Designing a nanobody against a putative small protein

The target was a putative small protein, or possibly one domain of it, with this sequence: MDINRNLSKEPESLFYYQPGDLVILKHAELNSPIMLVQEKVTRQFKQGGKICDMFKGMKCIWFDKNNVLQEAIFSTKDLQLYK

The binder was a nanobody of 126 residues, numbered sequentially along the chain rather than by an antibody scheme. It started as: EVQLVESGGGLVQAGDSLRLSCTASGRTLSAYNIAWFRQAPGKEREFVSVIISVVGRTDYADSVRGRFSISADSAKNTVYLQMNSLKPEDTAVYYCAVKEWFSLEFGKSEEDYDHWGQGTQVTVSS

Folding the sequences together gives this model.
Amino acid sequence: MDINRNLSKEPESLFYYQPGDLVILKHAELNSPIMLVQEKVTRQFKQGGKICDMFKGMKCIWFDKNNVLQEAIFSTKDLQLYK
Amino acid sequence: EVQLVESGGGLVQAGDSLRLSCTASGRTLSAYNIAWFRQAPGKEREFVSVIISVVGRTDYADSVRGRFSISADSAKNTVYLQMNSLKPEDTAVYYCAVKEWFSLEFGKSEEDYDHWGQGTQVTVSS
């Protein structure tokens, strides 16, 4: 297909990390664990009785400082690739 | 689904301390924003304190800053509110709440939180 289309570069790639990616929190460089992306998570919400923007996030796992396995869902806007 | 259970409320005298607990089932709390709110009779539910354990950040309402301390124990899936130097004005039902999704913003409004406990009564007599 036509390579000049730039079909998937911008919002989708920034919106979704891939399973297996290593990520950290953008604003917590000294306090952020290095986390492993497991899967994408989506959800819709209501605002003023109207269905609005779908929340898009990544389920990540990591070991905390006590070596306990932790998991949480992070908004993609709060994450950055580790390396 | 996630369920939150508060405990540790009771009747105490002004100047006493109490420690509230919020224990979760259905998922771990350690990364998410977990907050305490309170509602006195006839008033709106108001923000008390919030913790974001994964980055070690906390915040407090001005009315409790210096007297209350929020902490977490990931092994017990529990968040605590240590309340010292209690005043009659602290009388309220205390609720814990958690966001469905992690956020680097604290979240100090009711609408910022998705899951709520049933509450525990704290009564401070003079």

The target's site combined strands (L25, R43, K56, G57, W62 and Q70 to F74), loops (K26 to A28, N31 to P33 and S75) and the helical residues K77 and D78. All structures and binding outcomes here were computed predictions, and none was measured experimentally. Each mutant was built on the best design so far, the working design, and compared with it. The starting nanobody had no reliable placement on the target.

1. The first mutant was V54I+F102E, in CDR2 and CDR3, where neither original residue had a known partner. It ranked about level with the start and was set aside. A larger aliphatic residue and a new negative charge together left the pose unresolved.

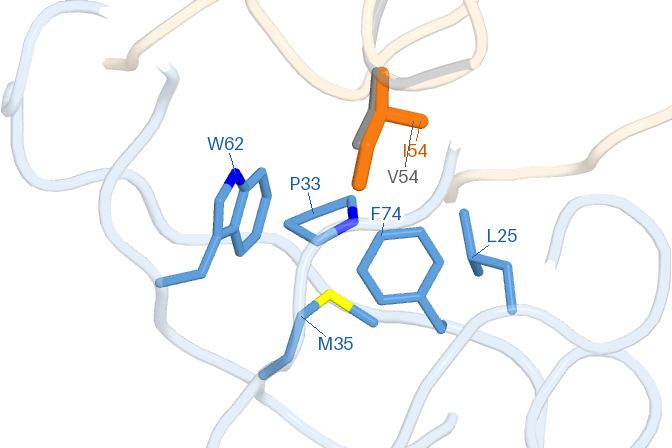
V54I is shown near target L25, P33, M35, W62 and F74, with the old side chain gray, the new one orange and target residues blue. Throughout, dashed lines are the polar contacts of just the one model drawn; the text follows the consensus of the predictions, so the two can differ.

2. S30Y replaced a CDR1 serine whose contacts were likewise unknown. Computed binding stayed about the same. The tyrosine lay against target W62 and Q70, as a broad ring readily can, but this did not earn it a place in the working design.

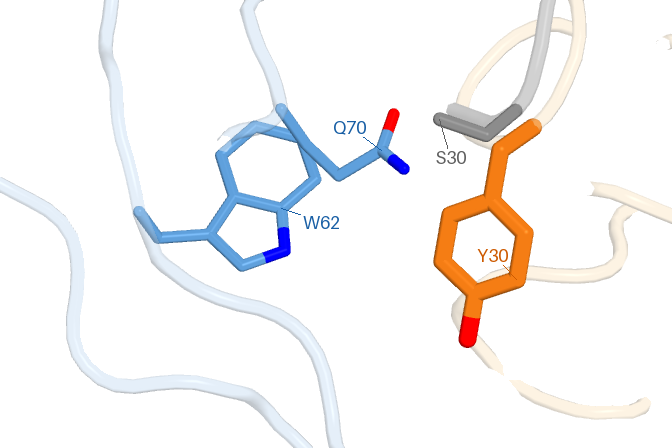
S30Y is shown with target W62 and Q70.

3. S30R+R57G added an arginine to CDR1 and removed one from CDR2, at positions with no established contacts. The mutant underperformed in silico and was dropped. With no trustworthy pose, contacts could not explain the loss or assign it to either mutation.

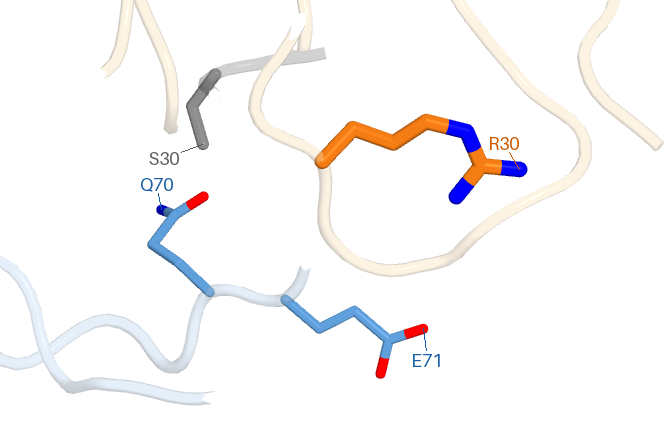
S30R is shown near target Q70 and E71, with the old binder laid onto the new pose.

4. S103L exchanged a small polar CDR3 residue, with no defined partner, for a greasy one. The ranking hardly moved, and the binder's placement remained uncertain. The serine stayed.

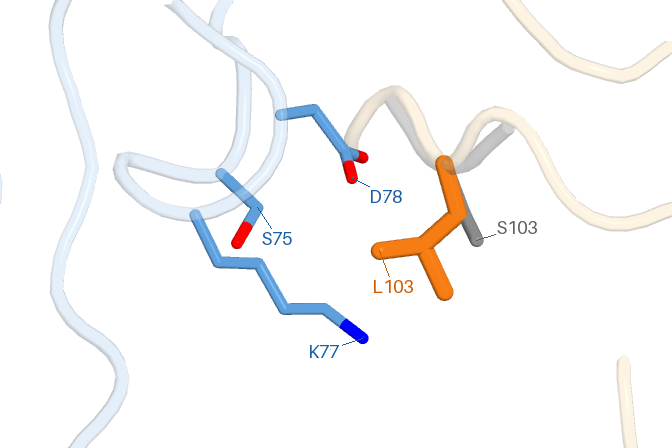
S103L is shown near target S75, K77 and D78.

5. W101R swapped a CDR3 tryptophan, whose contacts were unresolved, for a flexible cation. Predicted binding was essentially unchanged, so it was not kept. The arginine formed a salt bridge with target E12, hydrogen-bonded to the K56 backbone and rested on I73, F74 and S75. Plausible contacts alone did not make a better design.

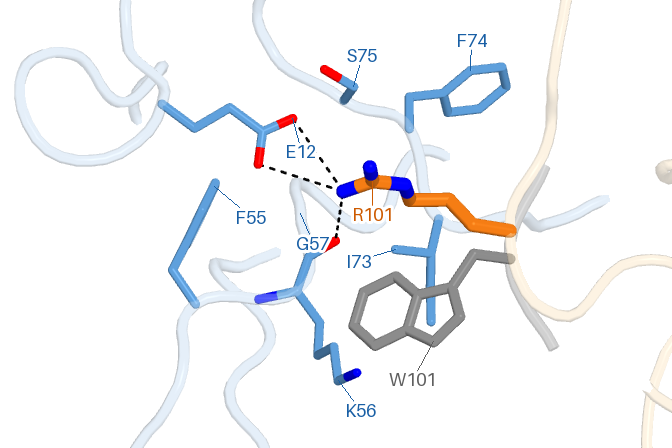
W101R is shown with target E12, F55, K56, G57, I73, F74 and S75.

6. F102L made an unplaced CDR3 residue aliphatic while keeping it hydrophobic. This mutant scored alongside the working design and was left behind. No dependable pose emerged with leucine.

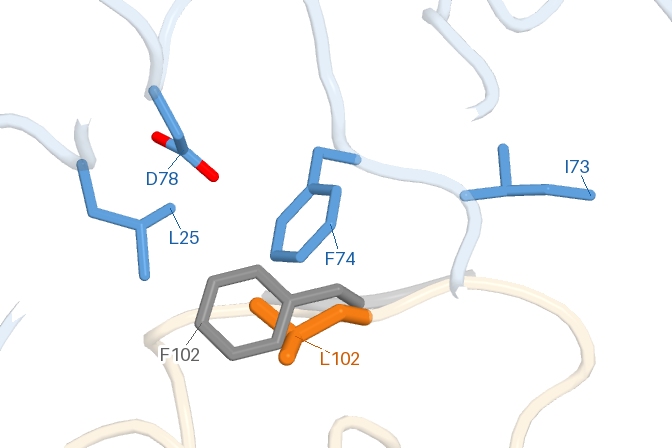
F102L is shown near target L25, I73, F74 and D78.

7. Y32R+F102P replaced aromatic residues in CDR1 and CDR3, neither with known contacts. Computed binding went down, and both mutations were discarded. The pose stayed uncertain. Proline cannot donate a backbone hydrogen bond, which may have mattered, but the arginine could equally have been responsible.

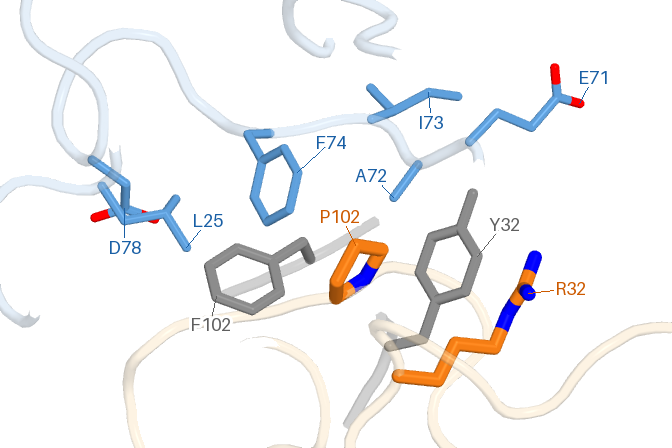
F102P and Y32R are shown near target L25, E71 to F74 and D78.

8. L104I changed the branching of a CDR3 side chain that had no assigned partner. It made no appreciable difference in silico. The isoleucine touched target H27, apparently to little benefit, and leucine was retained.

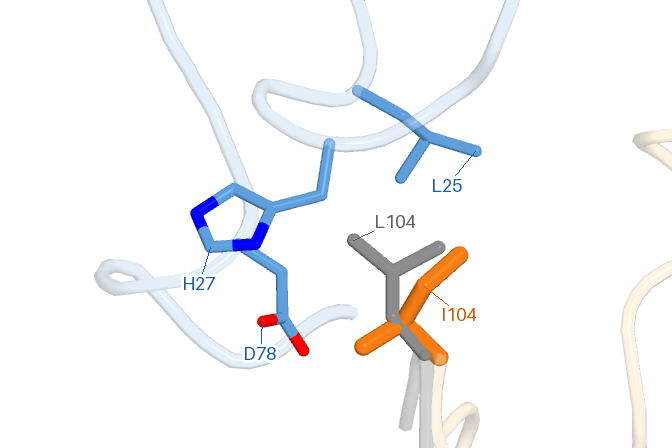
L104I is shown with target L25, H27 and D78.

9. F102I put a beta-branched residue in place of the CDR3 phenylalanine, whose contacts were still undefined. The mutant outperformed the start in silico and became the working design. I102 packed against target A72 and F74, and its backbone hydrogen-bonded to that of I73, like one strand pairing with another. Branching close to the backbone favors an extended chain, which may explain why isoleucine helped where the equally greasy leucine had not.

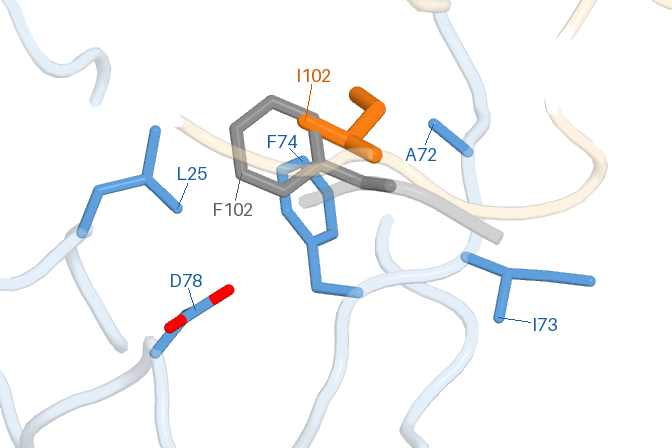
F102I is shown with target L25, A72, I73, F74 and D78.

10. E100Y+L104F altered two CDR3 residues. E100 had formed a salt bridge with target R43, while L104 only grazed L25, K26, H27 and D78. The pair was predicted to weaken binding and was rejected. Y100 found no steady partner, whereas F104 packed on target L25, H27 and D78, with its backbone hydrogen-bonded to D78. Binder A31 and Y32 also lost contacts, while T28, S30 and W101 gained some. Losing the acid may have outweighed the new packing, but the mutations were not tested separately.

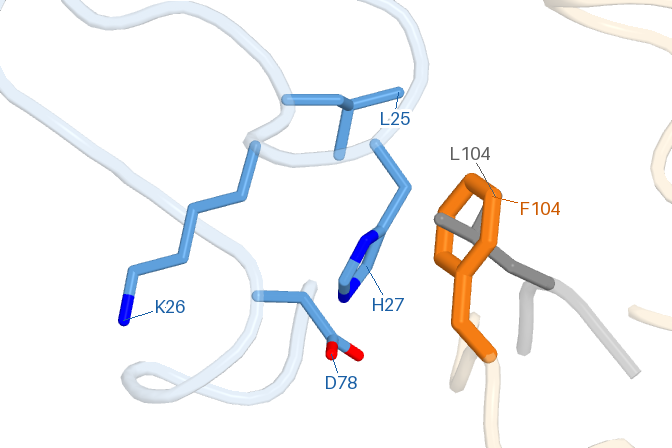
L104F is shown with target L25, K26, H27 and D78.

11. S30R+I102E charged two positions: S30, which brushed target Q70, and I102, which paired with the A72 to F74 strand. The mutant scored far below the working design and was abandoned. The binder no longer had a reliable pose. A carboxylate would poorly suit that hydrophobic patch, although S30R had also appeared in an earlier losing pair and could have shared the blame.

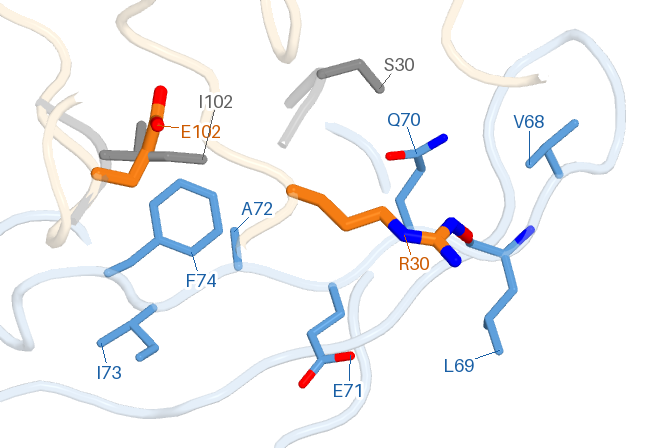
I102E and S30R are shown near target V68 to F74.

12. L104Y enlarged the CDR3 leucine that lay loosely beside target L25, K26, H27 and D78. Computed binding went up, and the tyrosine was carried forward with I102. Y104 packed on target L25, K26 and D78, and made hydrogen bonds to the K26 backbone and, through its own backbone, to D78. A ring with a polar tip probably suited this partly greasy, partly polar surface. Binder V55 also reached target L25. In CDR1, T28 and S30 gained hydrogen bonds to target Q70 as A31 and Y32 lost contacts, but those shifts had also accompanied E100Y+L104F.

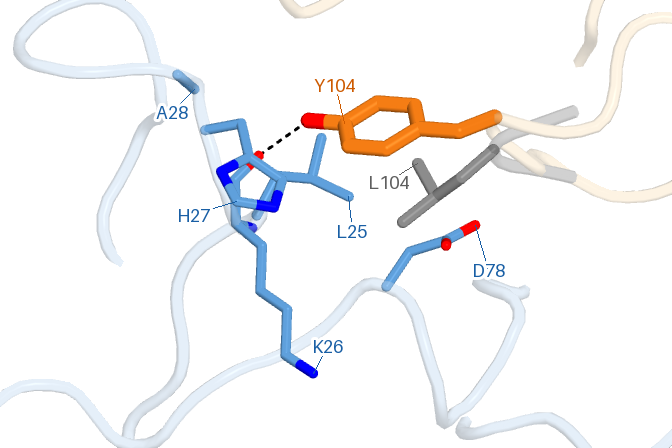
L104Y is shown with target L25 to A28 and D78, with the old binder laid onto the new pose.

13. I102F restored the original phenylalanine where isoleucine packed on target F74 and made backbone hydrogen bonds with I73 and S75. It ranked far lower, so isoleucine stayed. F102 touched target L25 and F74 and kept the I73 bond, but lost the one to S75. The pose shifted, rearranging CDR1 contacts and pulling binder V55 off target L25 and S32. The ring was probably too bulky for close strand pairing, supporting the idea that shape mattered here.

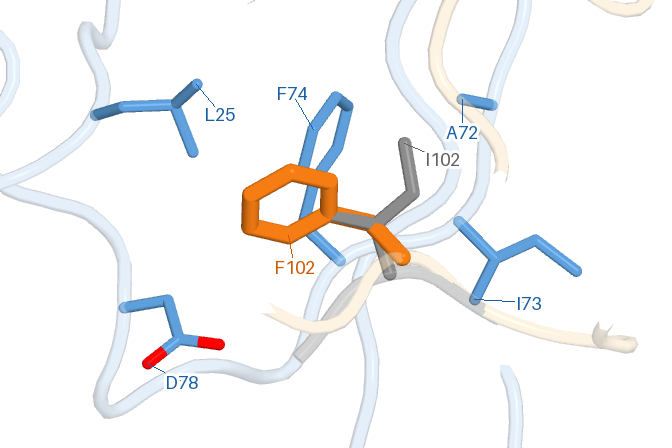
I102F is shown with target L25, A72, I73, F74 and D78.

14. T28S+W101L trimmed two side chains. In CDR1, T28 had hydrogen-bonded to target Q70, and in CDR3, W101 had lain against target R43, F45, F55 and I73. The combination was predicted to strengthen binding and joined the working design. S28 kept the Q70 bond, while L101 settled on target I73, F74 and S75. Binder I102 regained packing on target A72 and S103 hydrogen-bonded to D78, although E100 lost its bridge to R43. The smaller leucine may have let CDR3 sit closer to the strand, but neither mutation could be credited alone.

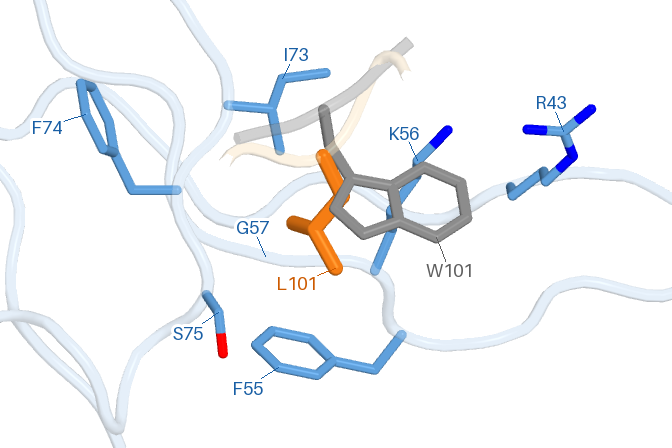
W101L is shown with target R43, F55, K56, G57, I73, F74 and S75.

15. E105D shortened a CDR3 acid that formed a salt bridge with target K77. Computed binding held roughly steady, and glutamate was kept. Aspartate made the same bridge, suggesting that the flexible lysine could accommodate either length.

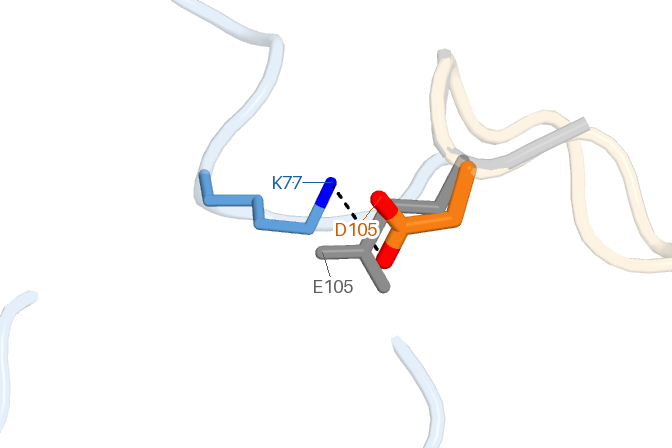
E105D is shown with target K77.

16. D114S removed a CDR3 charge that paired with target R43. The mutant ranked about even with the working design and was not adopted. S114 had no lasting target contact, while binder E100 gained packing on target I73 and I102 lost it on A72. The bridge apparently added little, as is common for ion pairs competing with water.

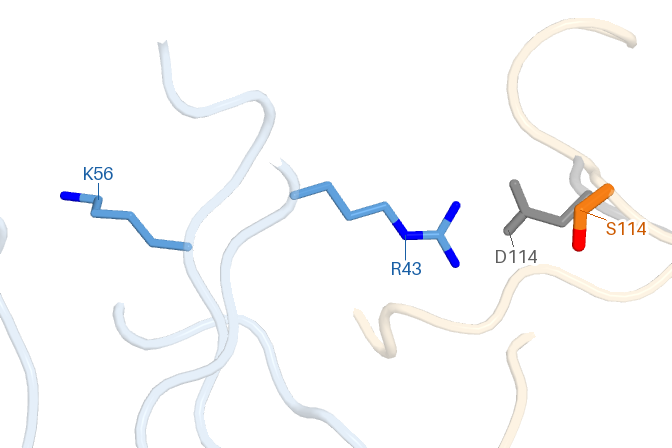
D114S is shown with target R43 and K56.

The best design overall carried T28S+W101L+F102I+L104Y. It ranked far above the start, with moderate confidence in its predicted interface. Its sequence was: EVQLVESGGGLVQAGDSLRLSCTASGRSLSAYNIAWFRQAPGKEREFVSVIISVVGRTDYADSVRGRFSISADSAKNTVYLQMNSLKPEDTAVYYCAVKELISYEFGKSEEDYDHWGQGTQVTVSS

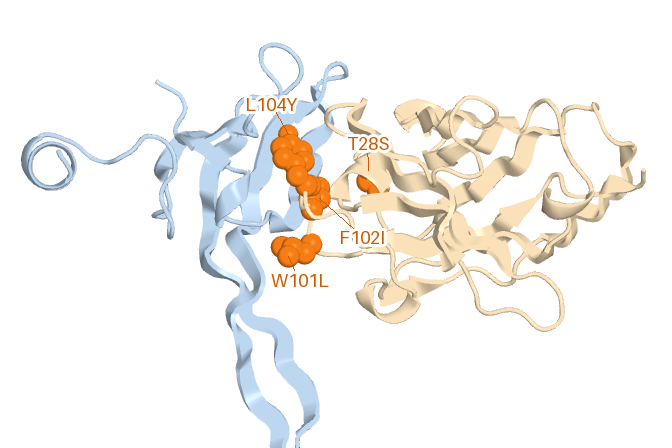
The final complex is shown with the target pale blue, the binder pale orange and the side chains that differ from the start as orange spheres.

For this target, the predictions favored a CDR3 running along the A72 to S75 stretch. The clearest preferences were for a compact, beta-branched hydrophobe at binder position 102, pairing its backbone with target I73 and S75, and for tyrosine at 104, reaching target L25, K26 and D78. Leucine at 101 and serine at 28 were favored as a pair.

Around that core, binder S103 hydrogen-bonded to target D78, and the hydrophobic V54 and V55 covered the area around target L25, P33 and W62. Binder acids at 100, 105 and 114 met target K56, K77 and R43, though the length at 105 and the charge at 114 seemed to matter little. The predictions argued most directly against phenylalanine at 102. More tentatively, since these came only in pairs, they disfavored glutamate or proline there, arginine at 30 or 32, glycine at 57 and tyrosine at 100.